# Fitting a minibinder to a Bacteroidota histidine kinase

Target, a histidine kinase from Bacteroidota (possibly a single domain): MKYIPTLLADDFAKGYNIKLLNADTYCWDYPLVYNDGAKRMQFVYLGEITERGKEYLYIRSHLADFSDKLNAMQLLREAELCSLSSICLKPYTLSDGTKVEGVYVQSIFPVELALQNKEAFLNVVHEVANRADAVEKKYLGIDK

Starting minibinder, 94 residues: SPTENEVLIIERAMNVLKLAIYRLSDDADENGNPVLSPRAKELIATLSRLYADLLKRGVDIAEDLEDFIDRYAENPKIRAYLKRVVEEVKREAQ

Predicted complex (target, then binder):
Amino acid sequence: MKYIPTLLADDFAKGYNIKLLNADTYCWDYPLVYNDGAKRMQFVYLGEITERGKEYLYIRSHLADFSDKLNAMQLLREAELCSLSSICLKPYTLSDGTKVEGVYVQSIFPVELALQNKEAFLNVVHEVANRADAVEKKYLGIDK
Amino acid sequence: SPTENEVLIIERAMNVLKLAIYRLSDDADENGNPVLSPRAKELIATLSRLYADLLKRGVDIAEDLEDFIDRYAENPKIRAYLKRVVEEVKREAQ
Repeated sequence: MKYIPTLLADDFAKGYNIKLLNADTYCWDYPLVYNDGAKRMQFVYLGEITERGKEYLYIRSHLADFSDKLNAMQLLREAELCSLSSICLKPYTLSDGTKVEGVYVQSIFPVELALQNKEAFLNVVHEVANRADAVEKKYLGIDK
Repeated sequence: SPTENEVLIIERAMNVLKLAIYRLSDDADENGNPVLSPRAKELIATLSRLYADLLKRGVDIAEDLEDFIDRYAENPKIRAYLKRVVEEVKREAQ
């Protein structure tokens, strides 16, 4: 991991709880405060990917596993509220062969832009956390 | 270093732990004892299945799980209960 340690050395990171999770992904306990004063948290994961010789961050948060309880049309409507991120599926396979589709809010964000404009990076992190938590609250009733 | 598949399982397990802490905190009785509602039972079973799967792959996140429990579960009886769950899954994976 080449760039995230440099990005997180900046003063903005000192107010947050951000930890390396199993060597390849940072886990950000992202704080959220709602209009009613409720304080919540959402996990945001940061990692690095290279695509066509260019360096990107993935900025993502898991909100659910896809199931018959989730309406795909409703998820597409929620995606309209994502300005710099998306709602996407990330498949994984359990050791017994069970296949699961994880539902994520994700942004693929250029490393160069994050290093040049910390405010833009932080705005995307906030959007990912807020949209994941909001969708989880609205459709899954999981917050309590 | 974990594979992408393993990273996704870890991320799911951490989210399920967050949800379990919230549910147990809401369901706790007047004395702070954990009460296992049907939803809490489902979340604990899911967490146990995901952690057991990671252990079968040689990926042990007990420290990450316990660190989050210590930081985020304010109720000491809920902390103790969830740590017991983690310990029991690890013991059974032997």

The binder's first helix lies across target strands carrying Phe43, His62 and Tyr92, near the target's acidic Asp65 and Glu136. Its second helix meets the target around Leu94, and its third reaches target Met41.

None of these binders was made or tested; all structures and outcomes are predictions. Each candidate adds substitutions to the working design, the best binder so far, and they are kept only if predicted binding improves.

## The flanking helices and the center

Problem: What do R49E and R71K do to the starting design?

Solution: Predicted binding is about the same. Binder positions 49 and 71 lose salt bridges to target Asp96 and Asp29, while 71 also escapes the like charge of target Lys19. These effects may be small or may cancel.

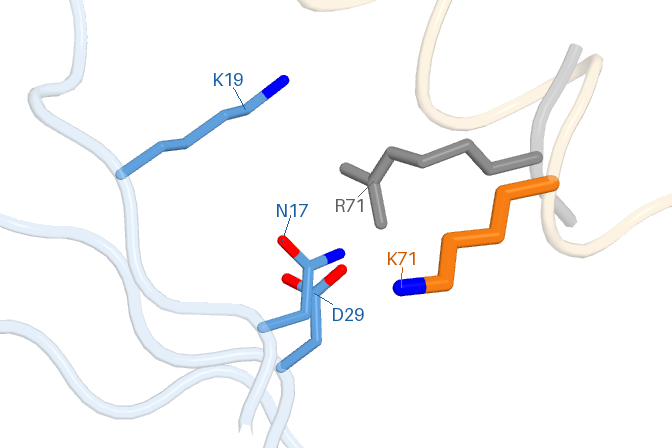
R71K near target Asn17, Lys19 and Asp29, with the old side chain gray, the new orange and the target's residues blue. In every panel, a dashed line is a polar contact in that particular model; the description keeps to bonds found in a majority of the models.

Problem: How do R12K and D64T fare?

Solution: The candidate is predicted to bind about as well. Binder Lys12 preserves the salt bridge to target Asp65 and adds a hydrogen bond to target Tyr92, suggesting that either positive side chain serves. Binder Thr64 only grazes target Leu21, where aspartate rested.

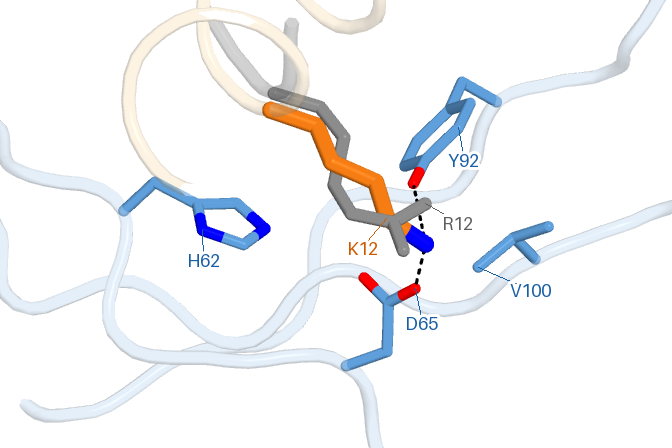
R12K beside target His62, Asp65 and Tyr92.

## The ends of the first helix

Problem: What follows from L8P with L19E?

Solution: This pair is predicted to bind better and enters the working design. Binder Glu19 trades leucine's contact with target Ile142 for a salt bridge to target Arg40, despite the target's nearby Asp133 and Glu136. Binder Pro8 keeps target Tyr92 but leaves Lys90 and Tyr104, while binder Pro2 and Val7 settle against target Leu21. Either substitution could be responsible.

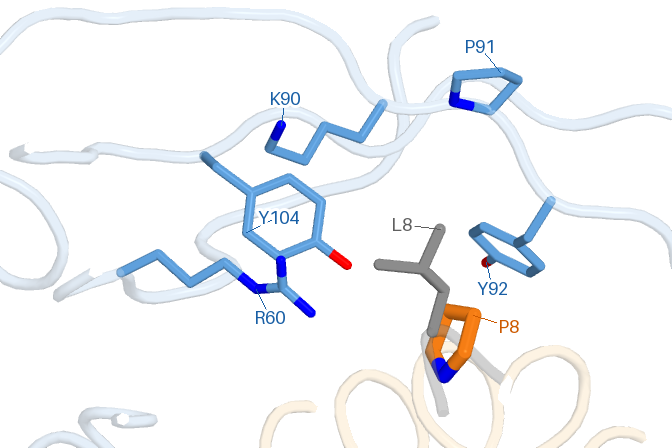
L8P with target Lys90, Tyr92 and Tyr104.

Problem: What happens with R23Q and L65M?

Solution: Better binding is predicted, and both carry forward. Binder Gln23 rests against target Ile142, replacing arginine's hydrogen bond to that backbone and salt bridge to target Asp143. Binder position 65 has no lasting target contact either way. The contacts do not explain the gain.

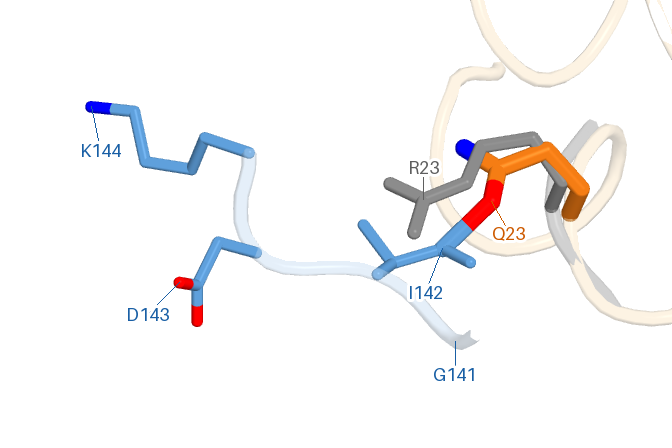
R23Q beside target Ile142 and Asp143.

Problem: How does P2V with Y22F compare?

Solution: It is predicted to bind far worse. Binder Phe22 still lies against target Arg40 but lacks the hydroxyl that bonded to target Met41's backbone. Binder Val2 also loses proline's contact with target Leu21, so both may contribute.

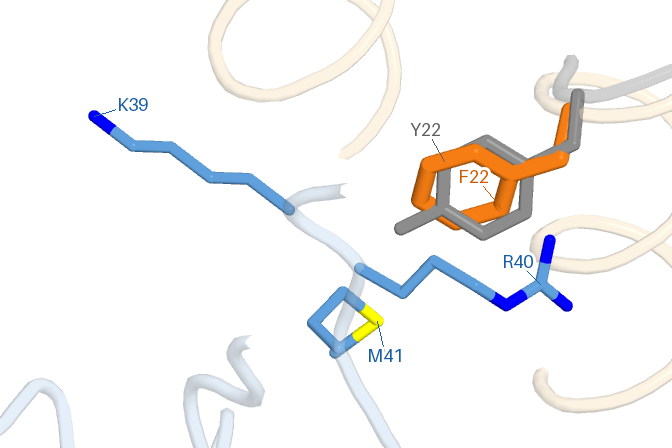
Y22F near target Lys39, Arg40 and Met41.

Problem: What do P8L and E42Q bring?

Solution: Far worse binding is predicted. Binder Leu8 regains target Lys90 and Tyr104, but binder Pro2 and Val7 leave target Leu21. Neutral binder Gln42 loses glutamate's salt bridge to target Lys69. The restored packing apparently cannot offset these losses.

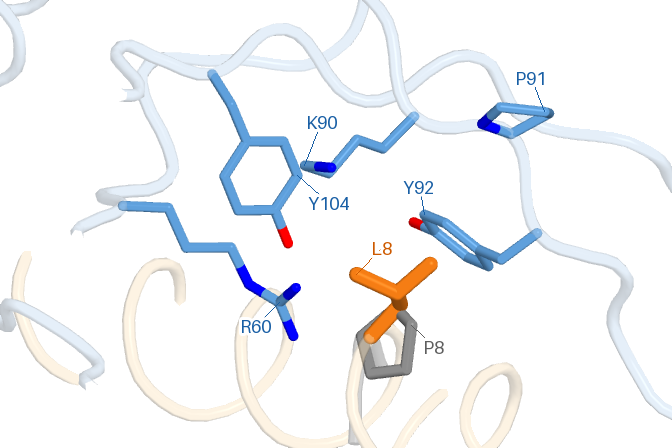
P8L with target Lys90, Tyr92 and Tyr104.

Problem: Where do P2E and L50M lead?

Solution: Predicted binding hardly changes. Binder Glu2 gives up proline's contacts with target Leu21 and Asn22, while binder Met50 meets target Leu94 more fully than leucine did. Either the proline is dispensable or the methionine compensates.

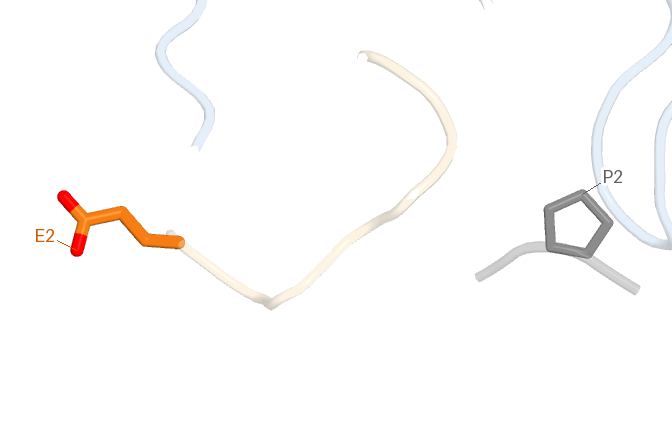
P2E, with the old binder laid onto the new pose and no target residue close enough to draw.

## The central strands and their rim

Problem: What is the effect of R12I and K18V?

Solution: The candidate is predicted to bind far worse. Binder Arg12's salt bridges to target Asp65 and Glu136 disappear, as do binder Lys18's bridge to target Asp133 and hydrogen bonds to target Met41 and Gln42. The binder shifts, plausibly because hydrocarbon side chains cannot satisfy these polar partners.

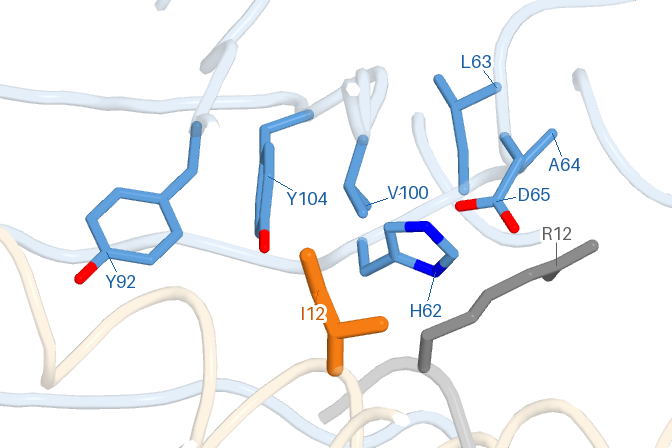
R12I near target His62, Ala64 and Asp65.

Problem: What about E42K with Y72F?

Solution: Predicted binding worsens. Reversing the charge at binder position 42 removes the salt bridge to target Lys69, while binder Phe72 retains tyrosine's contact with target Met41. The lost bridge is the more visible explanation, though it is not isolated.

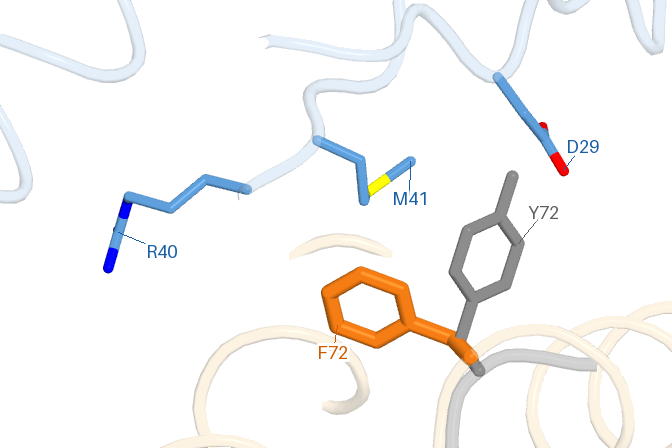
Y72F beside target Asp29, Arg40 and Met41.

Problem: How do Y22H and E42M perform?

Solution: Together they are predicted to bind worse. The shorter binder His22 touches target Arg40 but loses the bond to target Met41's backbone, which binder Tyr72 picks up. Uncharged binder Met42 forfeits the bridge to target Lys69.

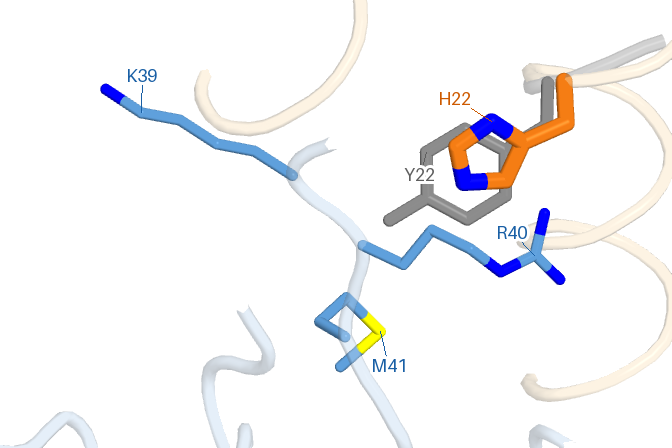
Y22H near target Lys39, Arg40 and Met41.

Problem: What comes of E11K and R12H?

Solution: The prediction is worse binding. Binder Lys11 puts a positive charge beside target Arg60, formerly glutamate's salt-bridge partner. Binder His12 hydrogen-bonds to target Tyr92 but loses arginine's bridges to target Asp65 and Glu136, as expected of a mostly neutral side chain.

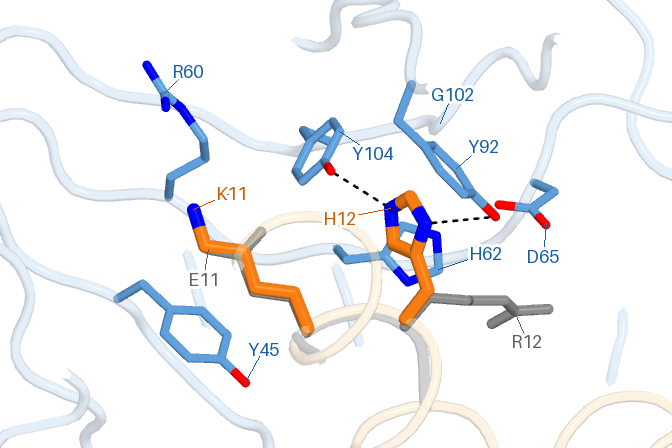
R12H and E11K with target Arg60, His62, Asp65 and Tyr92.

Problem: How does K18Q with L50M turn out?

Solution: It is predicted to bind far worse. Binder Gln18 keeps the hydrogen bond to target Met41's backbone but loses target Gln42 and Asp133. Binder Met50 again meets target Leu94. Because L50M was tolerated alongside P2E, losing the lysine is the likelier cause.

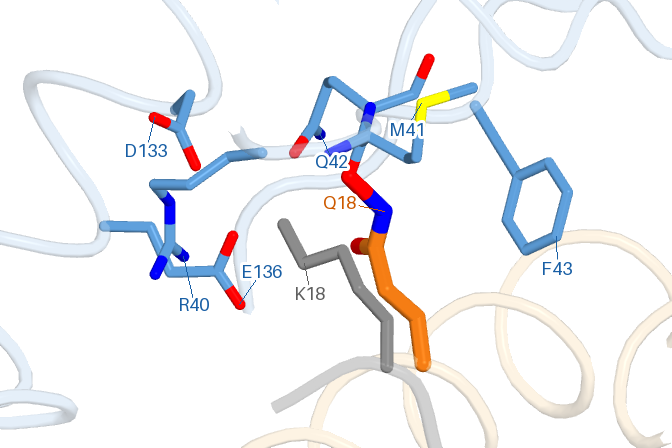
K18Q among target Met41, Gln42 and Asp133.

Problem: What do N15Y and Y72F change?

Solution: Worse binding is expected. Binder Tyr15 keeps asparagine's hydrogen bond to target Glu136 and spreads over target His62, Leu63 and Ala64, but binder positions 10, 11 and 12 lose contacts. Its bulk may disturb them. Binder Phe72, though still against target Met41, could share the blame.

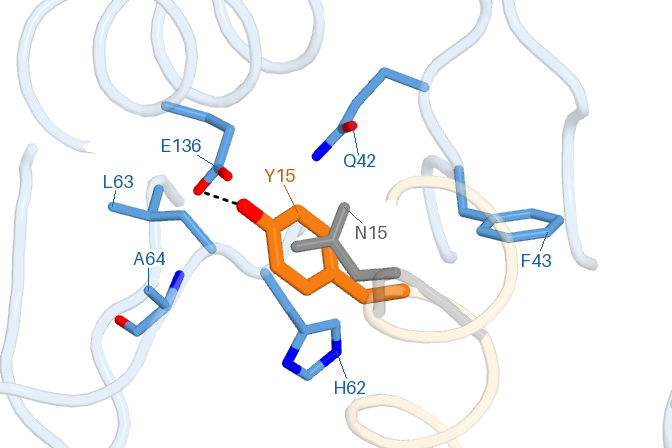
N15Y beside target His62, Leu63, Ala64 and Glu136.

Problem: What results from M14F and E19L?

Solution: This candidate is predicted to bind worse. Binder Phe14 contacts target Phe43 as methionine did, while binder Leu19 loses the salt bridge to target Arg40. That fits a useful role for glutamate without proving one.

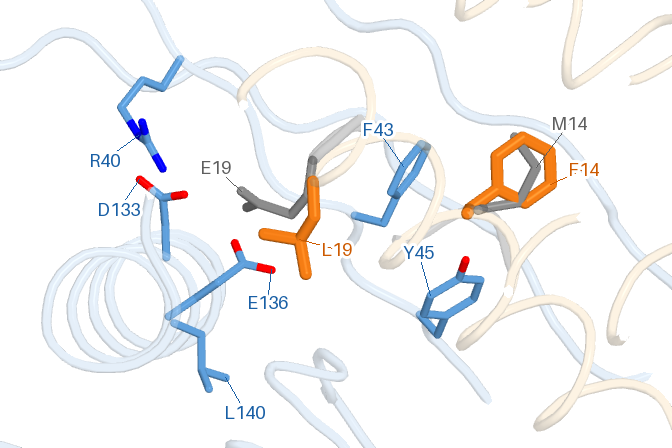
E19L and M14F with target Arg40, Phe43 and Glu136.

Problem: How do Y22S and Q23N compare?

Solution: Predicted binding is far worse. Binder Ser22 loses target Arg40 and Met41, and binder Asn23 loses target Ile142. Both remain polar but seem too short to reach.

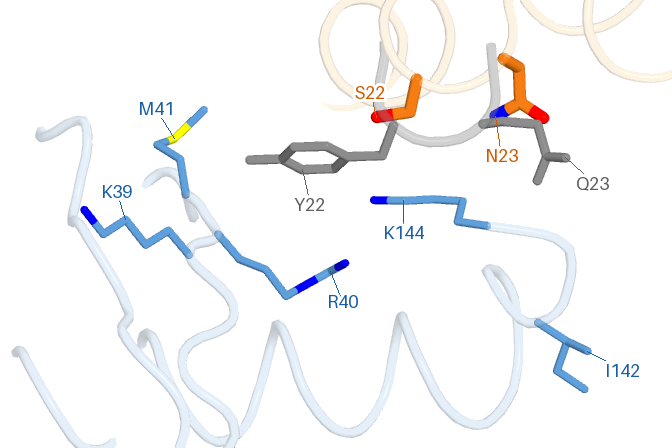
Y22S and Q23N near target Arg40, Met41 and Ile142.

Problem: What happens with E11I and K18V?

Solution: The pair is predicted to bind far worse. Binder Ile11 lies against target Tyr45 and His62, without glutamate's bonds to target Arg60 and Tyr104. Binder Val18 again exchanges lysine's polar network for contact with target Phe43, apparently a poor trade.

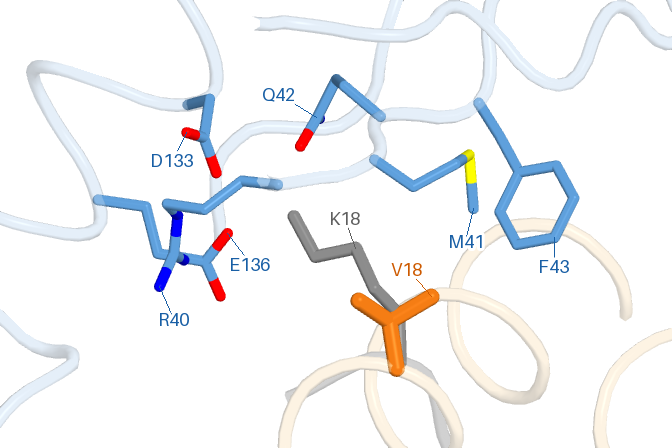
K18V among target Met41, Gln42, Phe43 and Asp133.

Problem: Where do K18Y and E19K lead?

Solution: Much worse binding is predicted. Binder Tyr18 covers target Met41 and Phe43 but loses lysine's polar bonds. Binder Lys19 pairs with target Glu136 instead of Arg40, and the binder shifts. A positive charge one position along does not appear to replace the original.

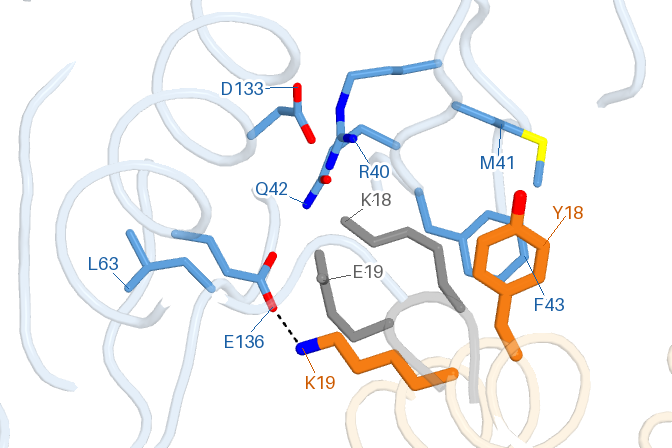
K18Y and E19K with target Arg40, Met41, Phe43 and Glu136.

Problem: What is the effect of E11R and S37K?

Solution: The candidate is predicted to bind better and becomes the working design. Binder Arg11 gives up the salt bridge to target Arg60 and sits near its like charge, but keeps target Tyr45 and gains packing and a hydrogen bond with target His62. Arginine's long reach and guanidinium group may allow what lysine did not. Binder Glu4 also gains a bridge to target Lys90. Binder position 37 has no lasting target contact before or after, though an indirect contribution remains possible.

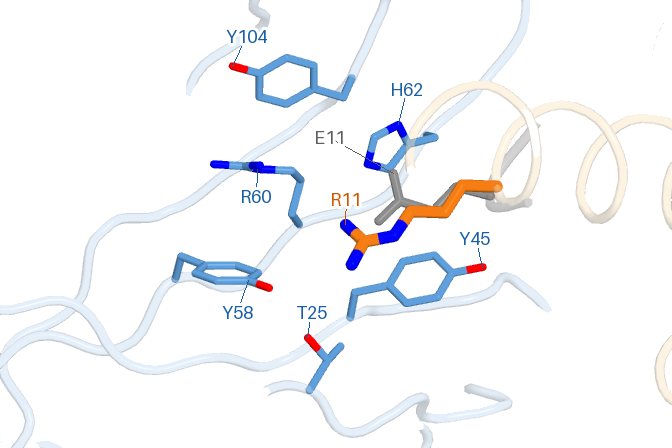
E11R beside target Tyr45, Arg60 and His62.

## The whole interface

The best design overall: SPTENEVPIIRRAMNVLKEAIYQLSDDADENGNPVLKPRAKELIATLSRLYADLLKRGVDIAEDMEDFIDRYAENPKIRAYLKRVVEEVKREAQ

It carries L8P, E11R, L19E, R23Q, S37K and L65M. It is predicted to bind far better than the start, and its interface is modelled with confidence.

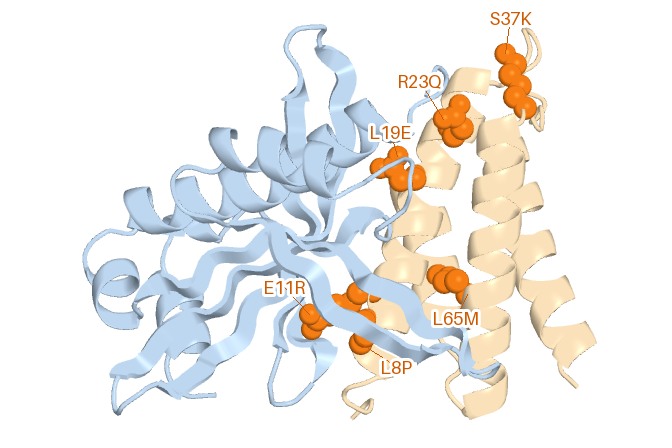
The final complex, with the target pale blue, the binder pale orange and side chains that differ from the start as orange spheres.

Because substitutions come in pairs, preferences at single positions are inferences. The predictions most consistently favor binder Lys18, reaching target Gln42 and Asp133, and binder Tyr22, joining target Arg40 and the Met41 backbone. They also favor a positive side chain at binder position 12 for target Asp65, glutamate at 19 for target Arg40, and arginine at 11 for target His62. Binder Pro8, Asn15, Gln23 and Glu42 look worth keeping, while positions 49, 64 and 71 appear more tolerant.

The predictions argue against replacing binder Lys18, shortening binder Tyr22 or removing its hydroxyl, placing a bulky ring at 15, and trading the first helix's salt bridges for purely hydrophobic contact.